# Reshaping a minibinder against a bacterial antiterminator

A phenylalanine on a β-strand, flanked by loops and lysine-bearing helices, marks this site on the glycerol-3-phosphate responsive antiterminator from Bacillaceae. The structures and effects described here come from a prediction model, and real binding may differ.

The target: MSEKKKQSFTDMMKSPIIAAISSPKKLDEAMDSKCSIAFLMMGDVMSLPNYVKALQQAGMKVFVHLDFVEGVANDRSGVRYVARQAKPEGIISTKNQVIRYGKEEGMLTIQRFFLIDKSAIDKGIQMVESSRPDAVEILPGVIPKVINRLSEQTSLPLIAGGLIETLDEIQEALDAGAVAASCGSKKLWNSKV

The starting binder, 63 residues long: MSKEEKIIEILEKLAENIERAYEEYLNDGSYSDDPEEGYSLFVNQAMNLVFHAIEQIRDELED

Co-folded model of the target and the binder:
Amino acid sequence: MSEKKKQSFTDMMKSPIIAAISSPKKLDEAMDSKCSIAFLMMGDVMSLPNYVKALQQAGMKVFVHLDFVEGVANDRSGVRYVARQAKPEGIISTKNQVIRYGKEEGMLTIQRFFLIDKSAIDKGIQMVESSRPDAVEILPGVIPKVINRLSEQTSLPLIAGGLIETLDEIQEALDAGAVAASCGSKKLWNSKV
Amino acid sequence: MSKEEKIIEILEKLAENIERAYEEYLNDGSYSDDPEEGYSLFVNQAMNLVFHAIEQIRDELED
Repeated sequence: MSEKKKQSFTDMMKSPIIAAISSPKKLDEAMDSKCSIAFLMMGDVMSLPNYVKALQQAGMKVFVHLDFVEGVANDRSGVRYVARQAKPEGIISTKNQVIRYGKEEGMLTIQRFFLIDKSAIDKGIQMVESSRPDAVEILPGVIPKVINRLSEQTSLPLIAGGLIETLDEIQEALDAGAVAASCGSKKLWNSKV
Repeated sequence: MSKEEKIIEILEKLAENIERAYEEYLNDGSYSDDPEEGYSLFVNQAMNLVFHAIEQIRDELED
């Protein structure tokens, strides 16, 4: 019996550029952009449901980065709050446990980790195999050689994130094996790749 | 609030968040029983916070 739901993250993308939103002042521009996916990287317990709703009403799929939502704990109850009150398509976290809680709530999950040394790479892969996220976000996103090495080690969709400032950097990440690039630079959100 | 004051506030919040992450690392056994793995996880969390602050500052400088 095949698992047909495992392709829903990559099926969401109309553009390989993901709008990473770190400030409320950029919400309108993200909603007007060609990006189909938003990474919501700010907000608090009071504002989060409204931000998610606004982005969804503009036609975007929303992933909430729980690590940056003020007033919501990174525990089972906090994840349940996000899933049931804000109702995003998914969540992003660096914490293996939060990924597991997100899966329990039926959300899509993106595991984020930094490739700061060889030890972090090996342990990050083990954590990903244990938590089984729907995709992995790799930081920094501007080192194509590292992206390519990871694309050879996992079949999960790879998202290049962090420090991306140019279209060339996005293209290099995609050429190296990433399926998407997340960037906070609004000037890139309407770019064609 | 001026852009300079907003940037200082972002950096003050970053320092507070790193301090909190460090306290969790010292006091929360969920990080790891292996000291080397626990320290690596704290460093990863701190880098997560630093990258986020960089994006916030870039947003304040972008017009």

That phenylalanine is the target's F114, and the binder's second helix lies across it. Each mutant is built on the incumbent, the leading design at that point, and compared with it. Swaps are always in the binder.

1. What do H52→E and E55→D do in the second helix? H52 rests against the target's M41 and F68 and hydrogen-bonds to the M41 backbone, while E55 grazes S22, L163 and G184. Predicted binding is reduced, and the starting design stays. The model cannot place this mutant reliably, so contacts offer no explanation.

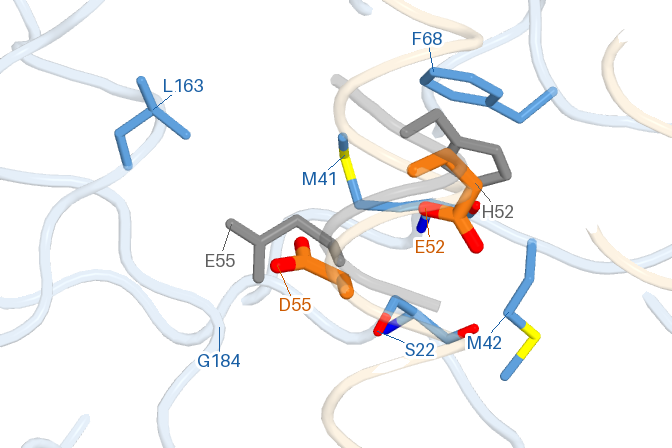
H52→E and E55→D near the target's M41, F68 and L163, with old side chains in gray, new ones in orange and target residues in blue. Here and below, any dashes link polar atoms that lie close in one sampled model; the description keeps to bonds found in a majority of the models.

2. How about S40→F, N44→T and Q45→T, in the same helix? S40 has no lasting partner, N44 leans on the target's F114, and Q45 brushes T94 and K95. Predicted binding is improved, making this the incumbent. F40 settles among the target's F113, A120, K123, G124 and M127, T44 hydrogen-bonds to the F114 backbone, and T45 to T94. Burying a ring and pairing polar groups could both help, though the swaps cannot be separated here.

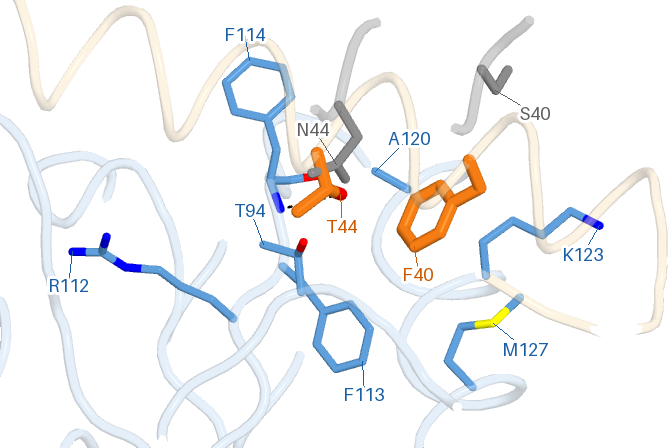
S40→F and N44→T beside the target's F113, F114, K123 and M127.

3. Does S32→I matter in the binder's loop, where serine skims the target's N96? Predicted binding is unchanged, and the swap is dropped. I32 finds no partner. The loop loses backbone hydrogen bonds to the target's N96 and Q97, perhaps offset by gains elsewhere.

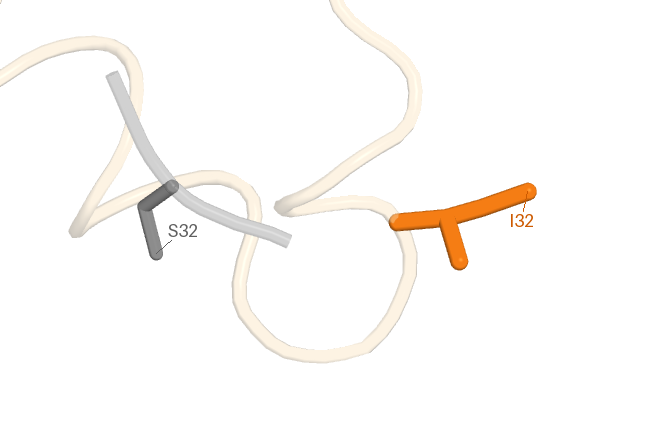
S32→I, with the old binder laid onto the new pose and no target residue close enough to draw.

4. What follows from E37→D? The glutamate hydrogen-bonds to the target's N96 and touches M127. The model rates binding about the same, so E37 stays. The shorter acid keeps M127 and exchanges the hydrogen bond for a salt bridge with K123, apparently an even trade.

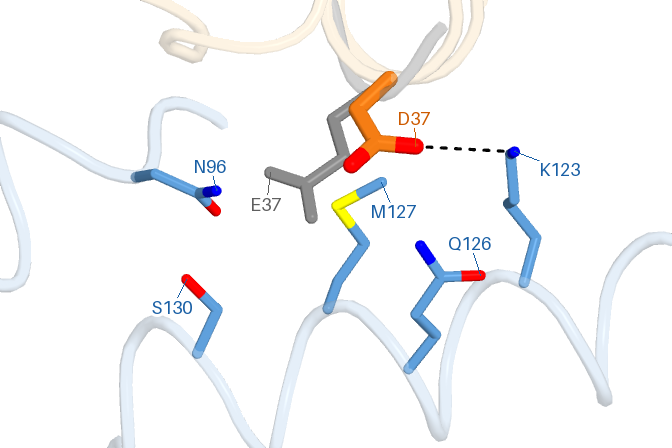
E37→D among the target's N96, K123 and M127.

5. What about E55→Q, Q56→Y and E60→V, late in the second helix? The old residues only graze the target: E55 at S22, L163 and G184, Q56 at S22, and E60 at K25. Predicted binding holds level, and none is kept. Q55 meets the target's G184 and Y56 meets S22, while V60 has no partner.

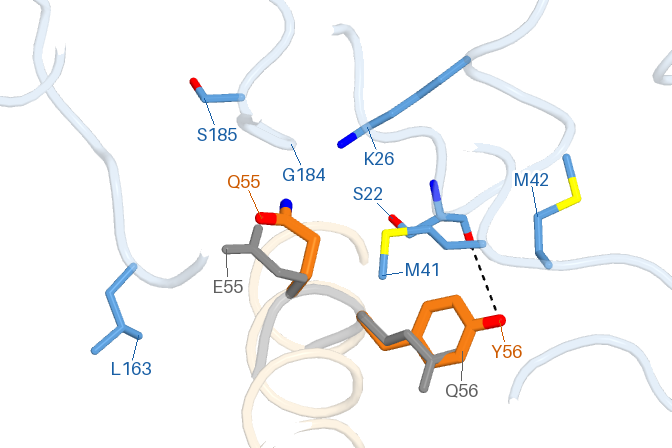
E55→Q and Q56→Y near the target's S22 and G184.

6. How does L41→E fare, given that the leucine lies against the target's N96, F113 and M127? This mutant is more likely to bind, by the model, and becomes the incumbent. E41 keeps M127, reaches K95 and hydrogen-bonds to the N96 backbone. Glutamate probably suits this border because its carbon stem can pack while its tip accepts a hydrogen bond.

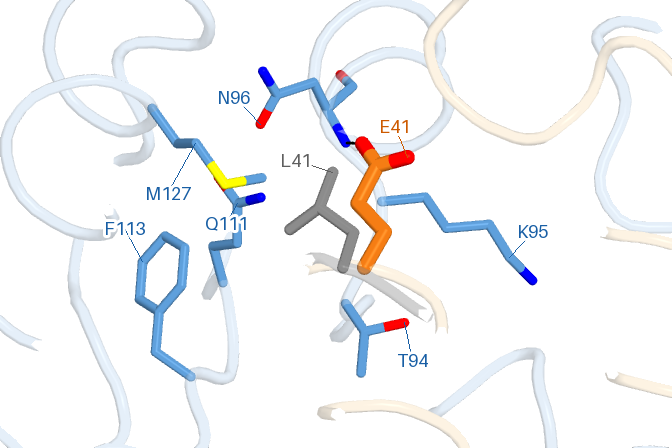
L41→E beside the target's K95, N96, F113 and M127.

7. What happens with S30→N, E55→F and Q56→L? The loop's S30 touches the target's N74, E55 brushes L163 and G184, and Q56 brushes S22. Predicted binding is reduced, and the incumbent stands. F55 spreads over the target's A20, I21, S22, M41 and G184, but N30 loses its partner, and the binder's E37 and D63 lose polar links. Extra contact need not mean a better fit.

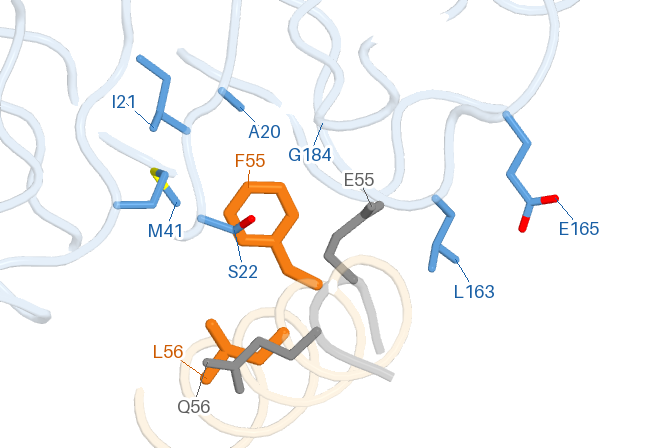
E55→F and Q56→L near the target's A20, I21, S22, M41 and G184.

8. And E55→S with D63→N? E55 skims the target's L163 and G184, and the terminal D63 forms a salt bridge with K25. Predicted binding is unchanged, so neither is adopted. S55 remains marginal and N63 loses the bridge, which suggests this charge pair is dispensable.

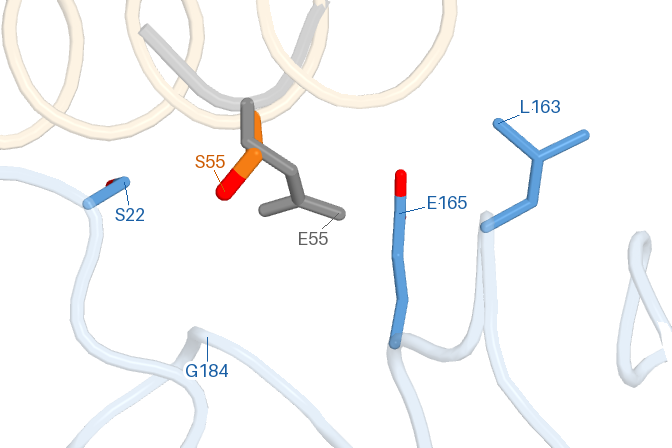
E55→S near the target's S22, L163 and G184.

9. What does F40→D do where the ring sits among the target's F113, A120, K123, G124 and M127? By the model, the mutant is less likely to bind, and F40 stays. D40 touches only K123. This lone swap supports the ring's value, probably because a small charged group cannot cover a largely nonpolar patch.

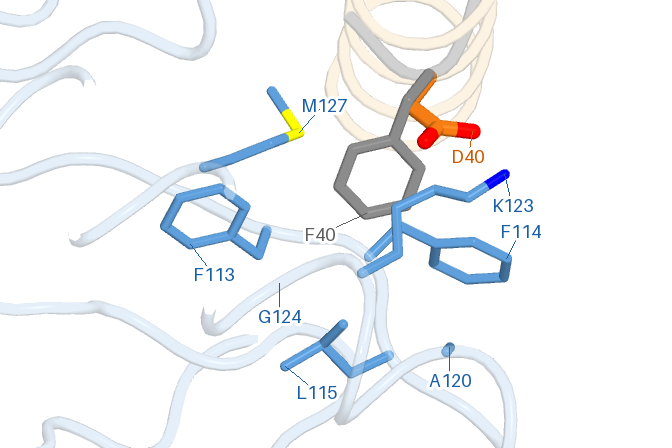
F40→D facing the target's F113, A120, K123 and M127.

10. Where do L49→F and E55→D lead? L49 rests on the target's F68, and E55 grazes L163 and G184. Predicted binding is improved, and both swaps enter the incumbent. F49 spans the target's D67 and F68, the binder's N48 now lies against H65, and D55 remains peripheral. The broader ring is the plausible contributor, though it is not tested alone. Tolerance of D55 here also casts suspicion on H52→E in the first mutant.

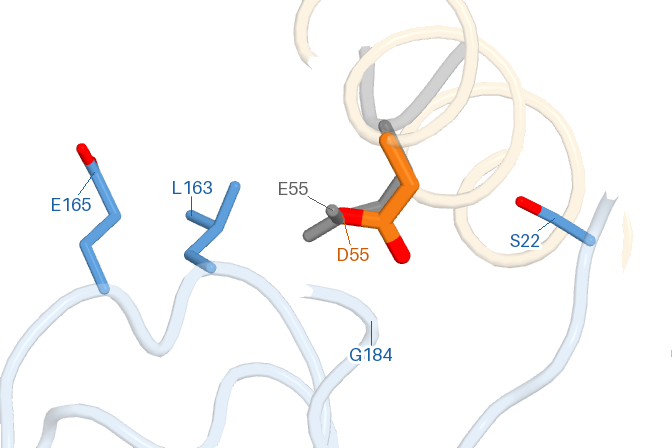
E55→D near the target's S22, L163 and G184.

11. Does E62→D make a difference to a residue that forms a salt bridge with the target's K187? Predicted binding stays much the same, and E62 is retained. D62 loses the bridge, so that link seems to contribute little.

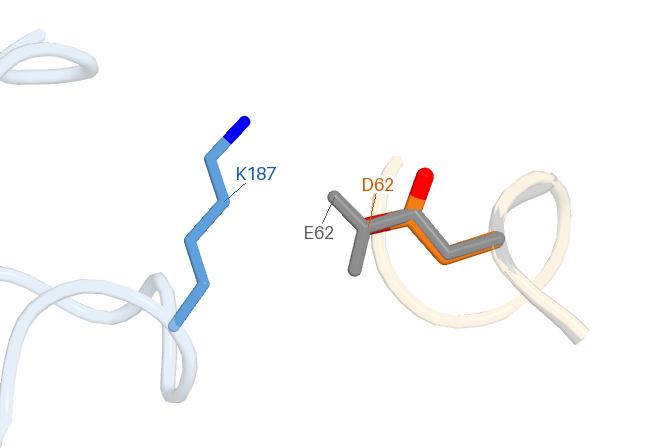
E62→D near the target's K187.

12. What comes of S2→T, at the binder's N-terminus, where serine has no target partner? Predicted binding is unchanged, and the incumbent stays. Threonine finds no partner either.

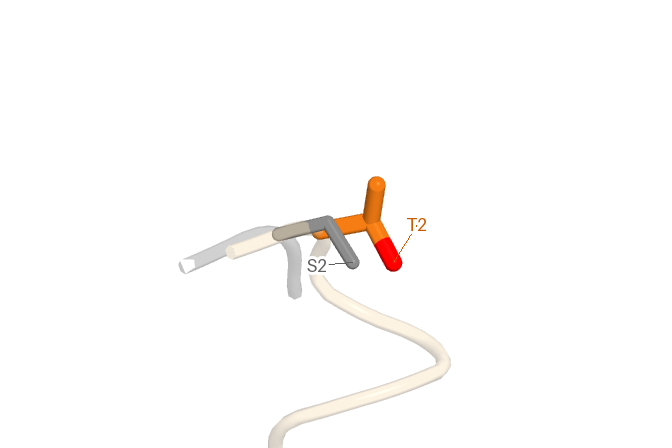
S2→T, with no target residue close enough to draw.

13. How do F40→S, T45→Q and H52→N combine? F40 covers the target's F113 and M127 patch, T45 hydrogen-bonds to T94, and H52 touches S22, M41 and F68. Predicted binding is reduced, and all are discarded. S40 merely brushes M127, and N52 keeps only F68, losing the hydrogen bond to the M41 backbone. Q45 still bonds to T94, making the other swaps the likelier causes.

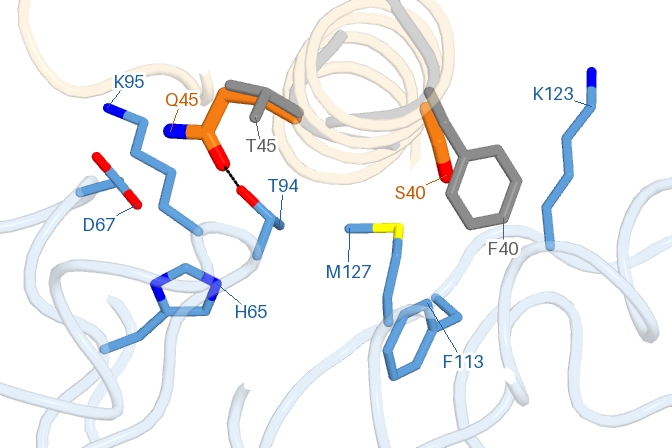
F40→S and T45→Q near the target's D67, T94, F113 and M127.

14. What about E19→A and Y25→P in the first helix, where neither residue holds on to the target? The mutant is less likely to bind, by the model, and is set aside. The new residues make no contact either. Proline lacks the backbone NH that helical hydrogen bonding needs, so it may disturb the binder's own fold.

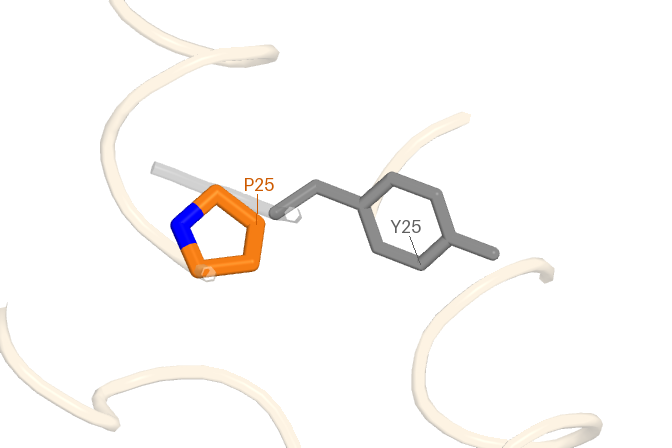
Y25→P, with no target residue close enough to draw.

15. What is the effect of E36→D, E37→D and F51→V? E36 pairs with the target's K123, E37 meets N96 and M127, and F51 nestles against F114, L139, P140 and L163. Predicted binding is reduced, leaving the incumbent in place. D37 takes over the K123 salt bridge, while V51 touches L139, G162 and L163 but misses F114 and P140. As E37→D was neutral earlier, the lost ring is a reasonable suspect, though E36→D may contribute.

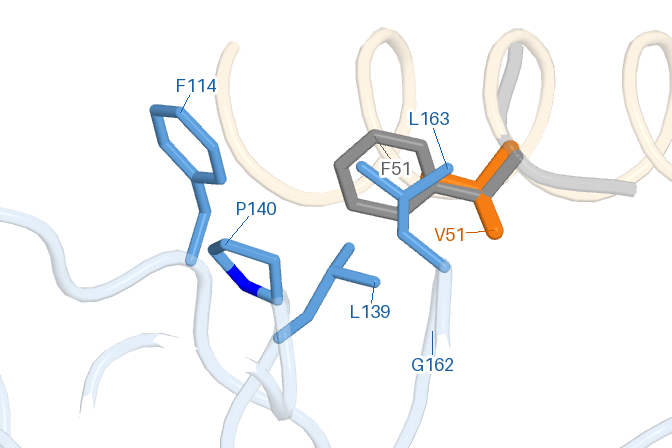
F51→V among the target's F114, L139, P140 and L163.

16. How does the model take M47→E and E62→L? M47 lies on the target's F114, and E62 pairs with K187. Predicted binding is sharply reduced, and neither swap survives. E47 still meets F114, L62 has no partner, and the binder's T44 loses its hydrogen bond to the F114 backbone. Losing the K187 bridge was harmless before, so a charge pressed against the aromatic ring is the likelier problem.

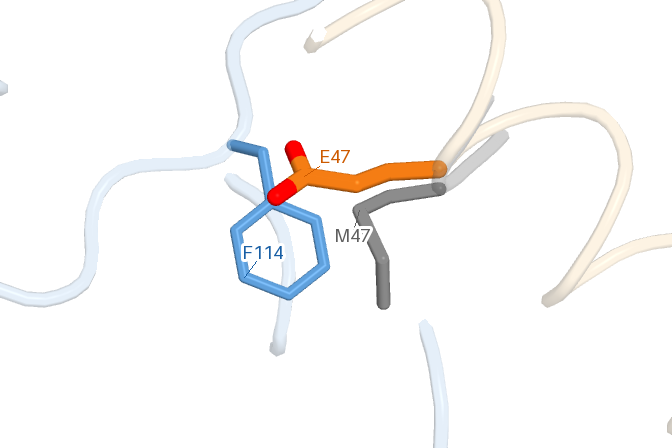
M47→E beside the target's F114.

17. Does Q56→M alter anything, where glutamine grazes the target's S22? Predicted binding is unchanged, and Q56 stays. Methionine makes the same glancing contact, probably too slight for its chemistry to matter.

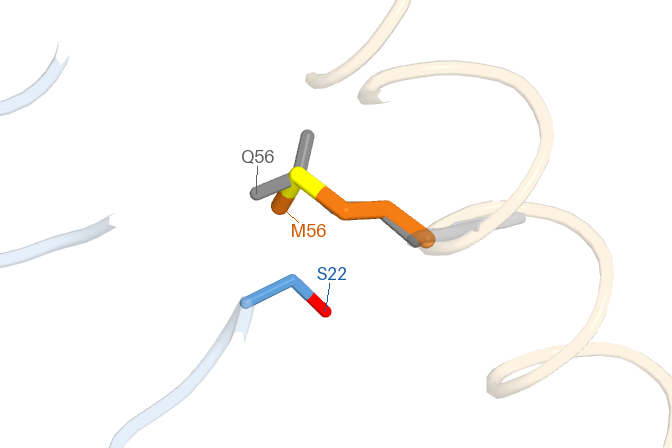
Q56→M near the target's S22.

18. What does E19→A do alone, at a first-helix position with no target partner? Predicted binding holds steady, and the swap is not kept. A19 also makes no contact. This points to Y25→P as the source of the loss in mutant 14.

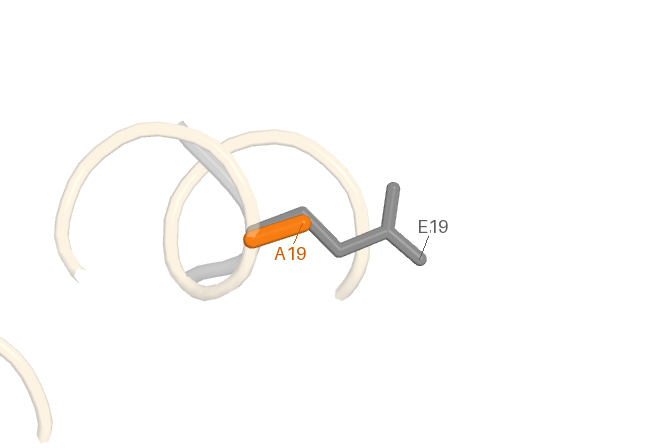
E19→A, with no target residue close enough to draw.

The overall best is mutant 10, carrying S40→F, L41→E, N44→T, Q45→T, L49→F and E55→D. Its predicted binding is greatly improved over the start, and the model is confident of its interface.

The final sequence: MSKEEKIIEILEKLAENIERAYEEYLNDGSYSDDPEEGYFEFVTTAMNFVFHAIDQIRDELED

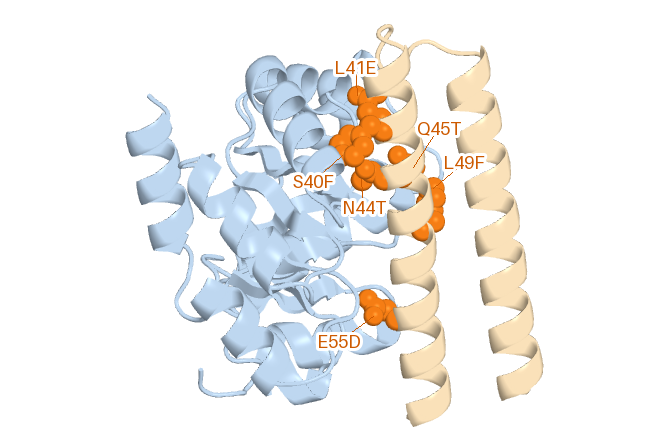
The final complex, with the target in pale blue, the binder in pale orange and side chains that differ from the start as orange spheres.

For this target, the predictions favor a helix presenting large nonpolar side chains: the binder's F40 against the target's F113 and M127, M47 against F114, F49 against F68, and F51 against F114, L139, P140 and L163. Of these, only position 40 is tested alone.

Around them, the favored design places polar groups with definite partners. The binder's E41, T44 and H52 hydrogen-bond to the target's backbone at N96, F114 and M41, respectively, while T45 bonds to T94 and N48 to H65 and R112. Salt bridges from the binder's last residues, 62 and 63, appear optional.

The predictions argue against an acid at binder position 40 and, less directly, against charge at 47, smaller side chains at 51, replacing H52, or proline at 25 in the first helix.